Designing a nanobody against ribosomal protein uS10

This site on small ribosomal subunit protein uS10 mixes greasy side chains, charged groups and the backbone of a strand beside a helix. A binder has to cover the nonpolar surface without burying polar groups that have no partner. Every structure and binding outcome here is a computational estimate, and none has been measured.

Target sequence: MAKQKIRIRLKAYDHRILDQSAEKIVETAKRSGASVSGPIPLPTEKSVYTILRAVHKYKDSREQFEMRTHKRLIDIVNPTPQTVDALMRLDLPSGVDIEIKL

Starting nanobody: EVQLVESGGGLVKPGGSLRLSCAASGFEFSLYSMAWFRQAPGKEREFVSAIRPVGSTEYARSVKGRFTISRDNAKNSLYLQMNSLRAEDTAVYYCAASNRIGARYYEEYFDYWGQGTLVTVSS

Numbering runs sequentially along each chain and follows no antibody scheme. Each candidate edits the incumbent, the best nanobody so far, and is compared with it.

1. Val54→Asn + Tyr109→Ile. In CDR2, Val54 rests against target Pro81 and Asp85, while Tyr109 in CDR3 has no steady contact. As a result of these edits, predicted affinity decreases sharply. No reliable pose emerges. Making a packing residue polar may be the cost, but neither edit is isolated.

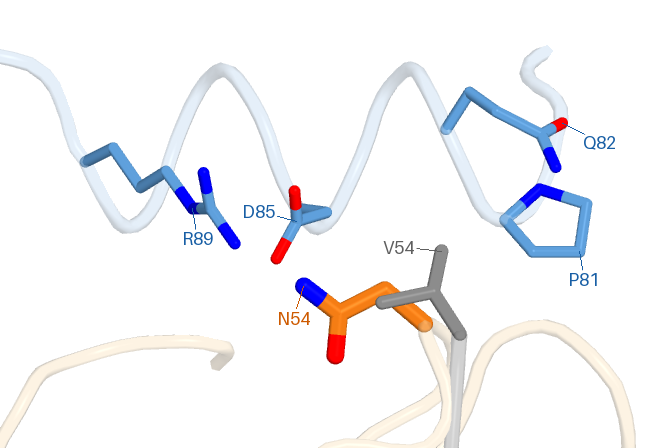
Val54→Asn overlaid on the incumbent's pose, with the old side chain gray, the new one orange and target residues, including Pro81 and Asp85, blue. Throughout, dashed lines are the polar contacts of just the one model drawn; the text counts only contacts that most of the models share.

2. Leu31→Ile + Asn99→Tyr. Leu31 in CDR1 nestles among target Gln4, Pro79, Thr80, Pro81, Val84 and Leu102. Asn99 in CDR3 hydrogen-bonds to target Leu102, backbone to backbone. Applied to the incumbent, the pair strongly disfavors predicted binding. The pose is uncertain, though either isoleucine's earlier branch or tyrosine's bulk could spoil the fit.

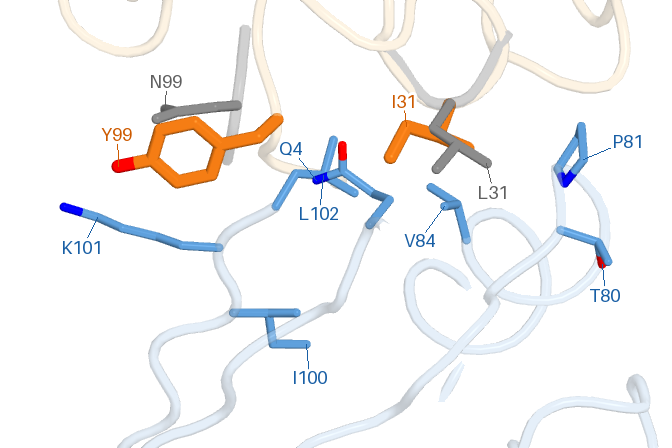
Leu31→Ile + Asn99→Tyr overlaid near target Pro81, Val84 and Leu102.

3. Glu28→Asp + Asn99→Leu. Glu28 in CDR1 grazes target Gln4, and Asn99 pairs with target Leu102. The modelled effect on binding is strongly negative. The new contacts are unresolved. Leucine might disturb the backbone pairing, but the shorter acid could also contribute.

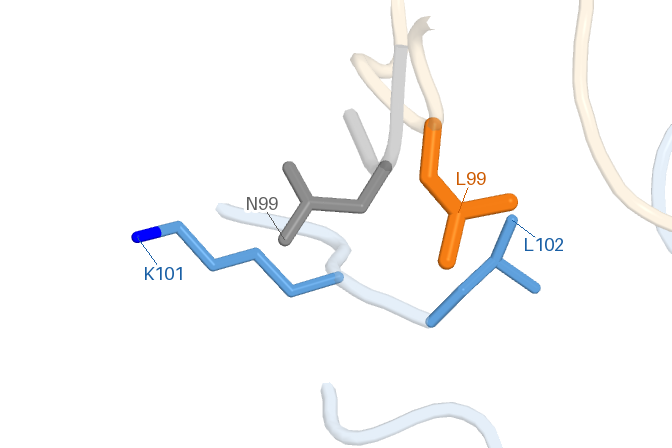
Asn99→Leu overlaid near target Lys101 and Leu102.

4. Val54→Gly + Asn99→Ser. Both side chains shrink, one against target Pro81 and Asp85, the other beside target Leu102. In the computational screen, the pair is predicted to weaken binding. There is no dependable pose, but glycine has no side chain to replace valine's packing.

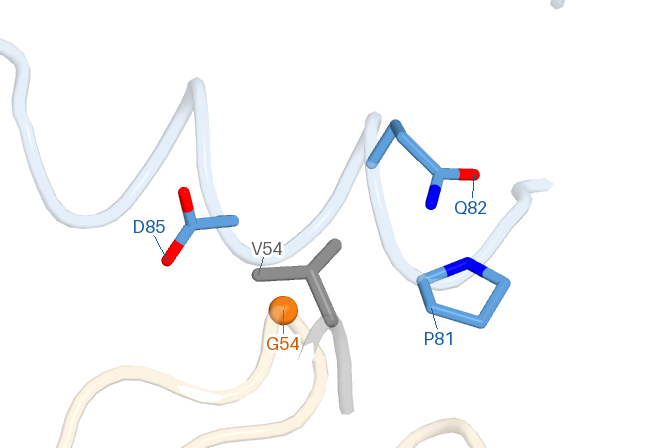
Val54→Gly with target Pro81, Gln82 and Asp85.

5. Ser30→Asp + Asn99→Ser. Ser30 in CDR1 brushes target Pro81, and Asn99 supplies the backbone bond to target Leu102. The way I read the prediction, this is a large loss for binding. The binder's placement is unclear. A charge beside proline may be costly to desolvate, although that edit is not tested alone.

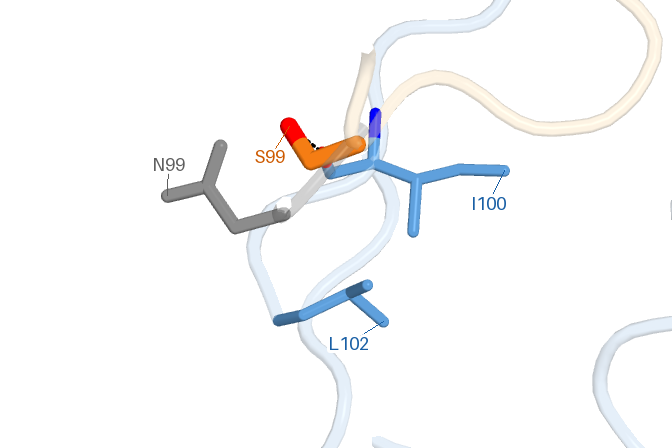
Asn99→Ser with target Ile100 and Leu102.

6. Ile101→Met. This CDR3 residue sits among target Ile6, Val84, Met88, Ile100 and Leu102, and shares a backbone hydrogen bond with that Ile100. As a result of the edit, computed affinity drops steeply. No convincing pose remains. Methionine is also hydrophobic, so I infer that the patch needs isoleucine's compact, branched shape.

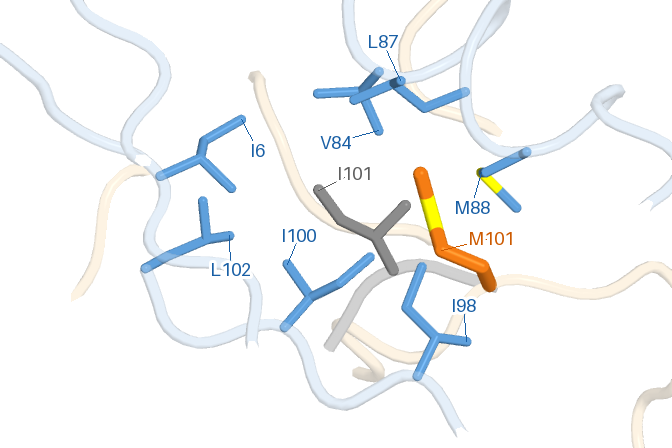
Ile101→Met with target Ile6, Val84, Met88, Ile100 and Leu102.

7. Ser30→Phe. A light contact with target Pro81 is traded for an aromatic ring. Applied to the incumbent, the edit heavily disfavors modelled binding. No settled contacts explain this, but there may be too little room at the rim.

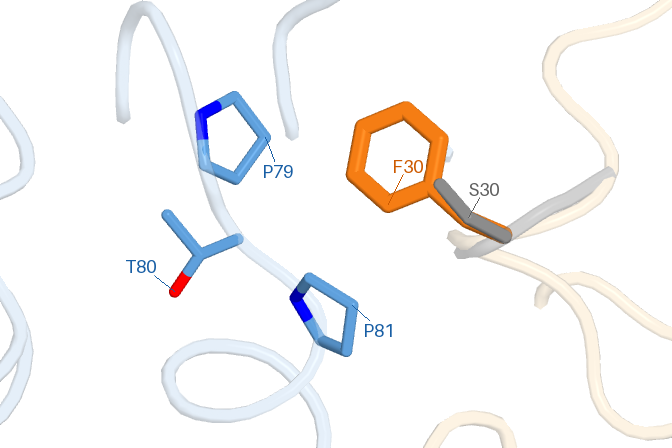
Ser30→Phe overlaid near target Pro79, Thr80 and Pro81.

8. Leu31→Lys + Gly102→Met. Leu31 occupies the patch around target Val84 and Leu102, while Gly102 in CDR3 just reaches target Met88. The predicted effect on binding is severely negative. With the pose in doubt, a buried charge and lost loop flexibility are both plausible causes.

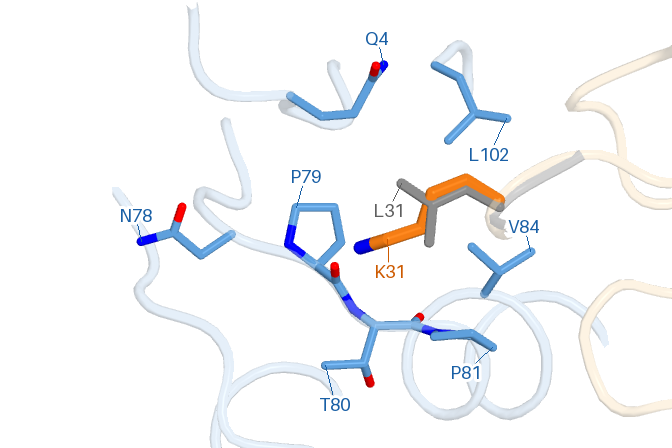
Leu31→Lys overlaid near target Gln4, Pro79, Val84 and Leu102.

9. Val54→Leu. The side chain against target Pro81 and Asp85 grows by one carbon. The screen predicts much weaker binding. The complex is poorly defined, and the result suggests that hydrophobicity alone is not enough here.

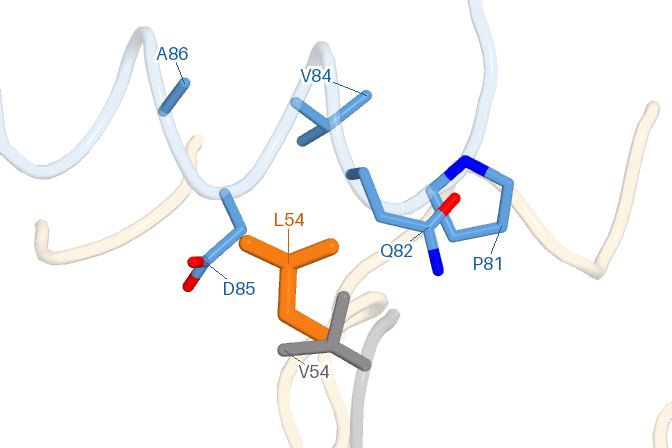
Val54→Leu overlaid near target Pro81, Val84 and Asp85.

10. Arg100→Glu. Arg100 in CDR3 lies against target Lys101, putting two positive charges close together. As I see it, the reversal is a non-event for predicted binding, and the incumbent stays. Glu100 only skims target Ile100 and Lys101, with no salt bridge. Lost packing may cancel any relief from repulsion.

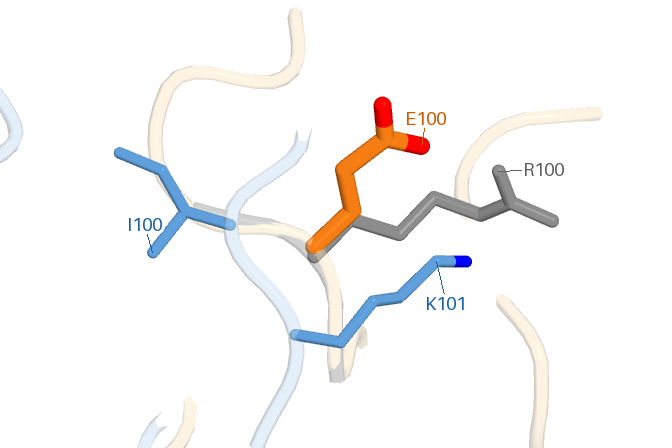
Arg100→Glu with target Ile100 and Lys101.

11. Pro53→Met. Pro53 in CDR2 presses against target Pro81 and Val84. As a result of the edit, expected affinity decreases greatly. The binder cannot be placed reliably. Proline probably provides both a compact contact and a restrained loop.

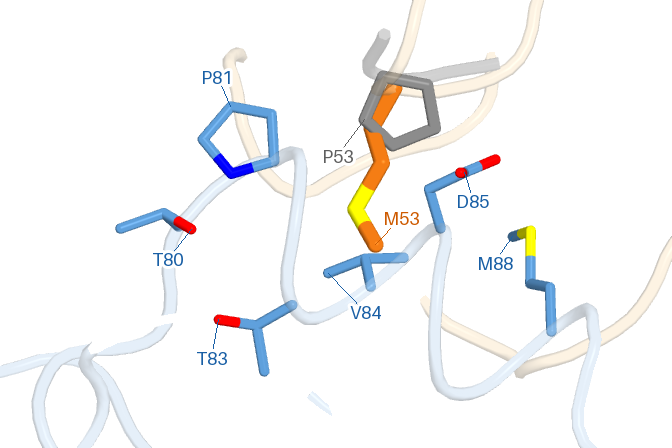
Pro53→Met overlaid near target Pro81, Val84 and Met88.

12. Leu31→Glu + Ser33→Asn. Leu31 covers target Pro81, Val84 and Leu102, while Ser33, also in CDR1, scarcely meets target Met88. Applied to the incumbent, the pair strongly disfavors computed binding. No clear pose results. I suspect the carboxylate in a largely nonpolar patch, but cannot exclude Asn33.

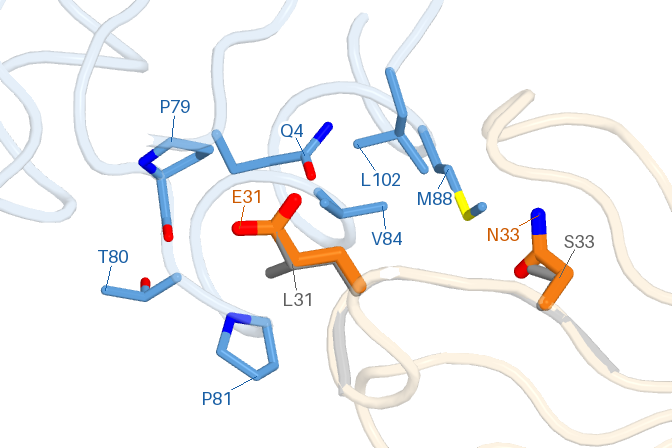
Leu31→Glu + Ser33→Asn overlaid near target Val84, Met88 and Leu102.

13. Val54→Lys. A positive charge replaces the valine touching target Pro81 and Asp85. The effect on predicted binding is very negative. No trustworthy pose supports a salt bridge. As with leucine, the longer side chain may not fit.

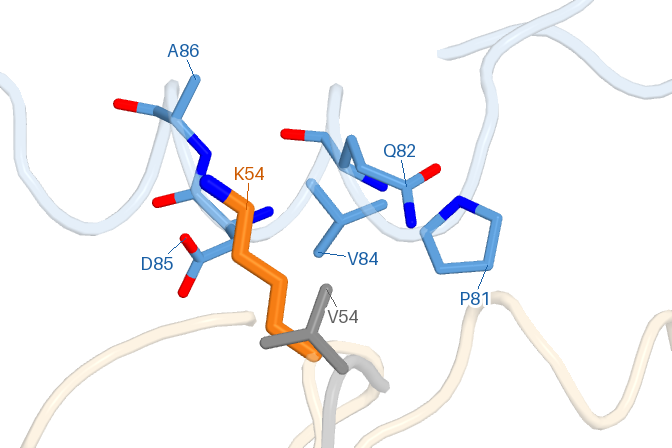
Val54→Lys overlaid near target Pro81, Gln82 and Asp85.

14. Leu31→Lys + Arg52→Val. Leu31 lies between target Pro79, Val84 and their neighbours, and Arg52 in CDR2 leans on target Met88. In the screen, the pair is predicted to weaken binding greatly. Its contacts are uncertain. Every Leu31 replacement has accompanied a large loss, which implicates that position without isolating it.

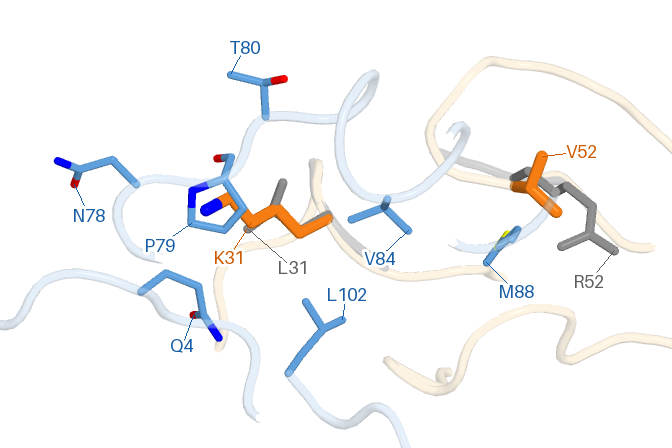
Leu31→Lys + Arg52→Val overlaid near target Val84, Met88 and Leu102.

15. Val54→Gly. The side chain on target Pro81 and Asp85 is removed, this time as a single edit. I read the prediction as a large loss for binding. The pose is again unresolved. Smaller, larger and polar replacements all fare poorly, suggesting a close fit for valine. Candidate 4 loses less, so its Ser99 may soften the damage.

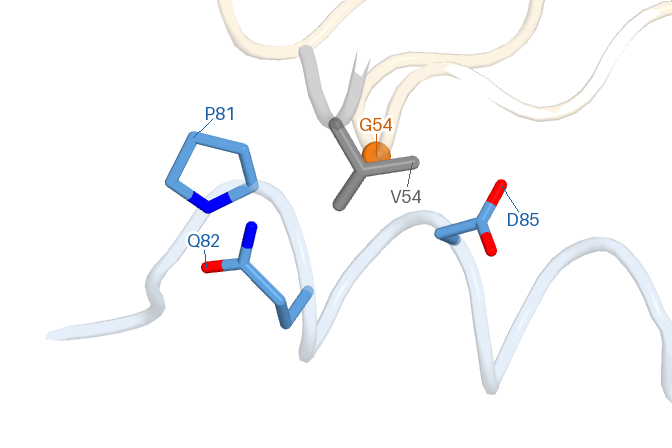
Val54→Gly with target Pro81, Gln82 and Asp85.

16. Asn99→Ala. The residue whose backbone pairs with target Leu102 is trimmed to a methyl side chain. As a result, predicted affinity increases, and this candidate becomes the incumbent. Ala99 keeps the same hydrogen bond, so the contacts don't explain the gain. A small side chain may let the backbones pair more easily, which would fit the serine, leucine and tyrosine candidates.

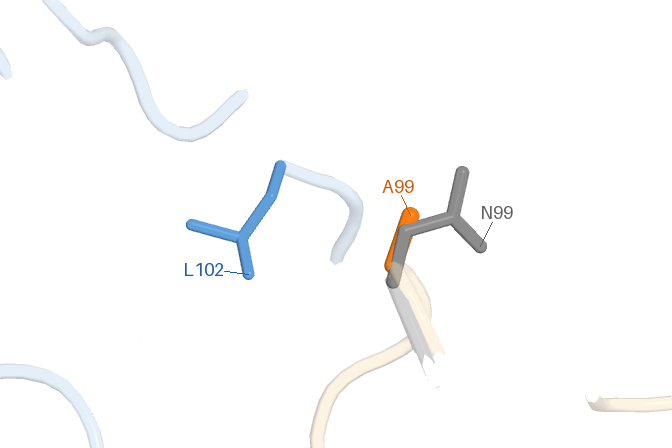
Asn99→Ala with target Leu102.

17. Arg52→Asn + Ser56→Arg. Arg52 rests on target Met88, while Ser56, also in CDR2, makes no lasting contact. Applied to the Ala99 incumbent, the pair strongly favors predicted binding and is kept. Asn52 retains the Met88 contact and hydrogen-bonds to target Asp85. Arg56 forms a salt bridge with that aspartate and lies against target Arg89 despite their like charges. Elsewhere, binder Tyr105 now meets target Met88, and binder Arg100 no longer holds its charge close to target Lys101. Giving Asp85 polar partners probably drives the gain, but neither edit can take the credit alone.

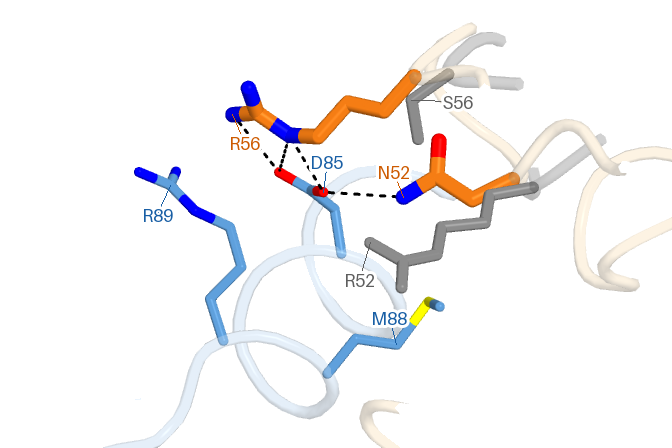
Arg52→Asn + Ser56→Arg with target Asp85, Met88 and Arg89.

The best design overall carries Arg52→Asn + Ser56→Arg + Asn99→Ala. Its interface is confidently modelled, and it is predicted to bind far better than the start.

Final nanobody: EVQLVESGGGLVKPGGSLRLSCAASGFEFSLYSMAWFRQAPGKEREFVSAINPVGRTEYARSVKGRFTISRDNAKNSLYLQMNSLRAEDTAVYYCAASARIGARYYEEYFDYWGQGTLVTVSS

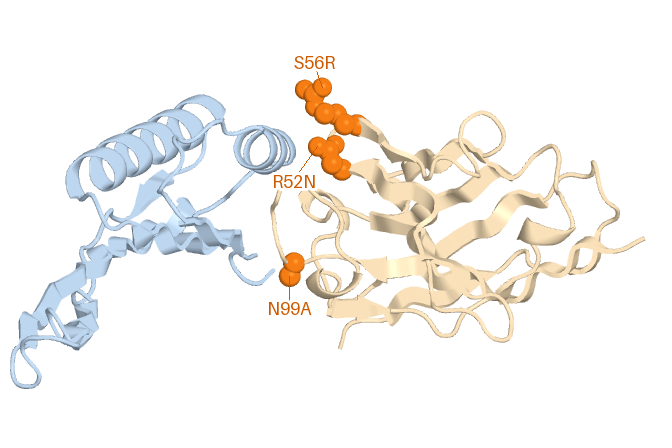
The whole final complex, with the target pale blue, the binder pale orange and the side chains that differ from the start as orange spheres.

For this target, the predictions favor a closely fitted nonpolar core of binder Leu31, Pro53, Val54 and Ile101, covering target Pro81, Val84, Met88 and Leu102, with binder Tyr32 and Tyr105 alongside. Binder positions 99 and 101 supply backbone hydrogen bonds, and a small alanine suits 99. Target Asp85 is best served by a neutral hydrogen-bond donor at binder position 52 together with an arginine at 56.

The predictions argue against reshaping the core, even with other hydrophobic residues, and against a bulky ring at binder position 30. Less certainly, they discourage charge at 31 and large side chains at 99. Reversing the binder's charge at 100 brings no predicted benefit.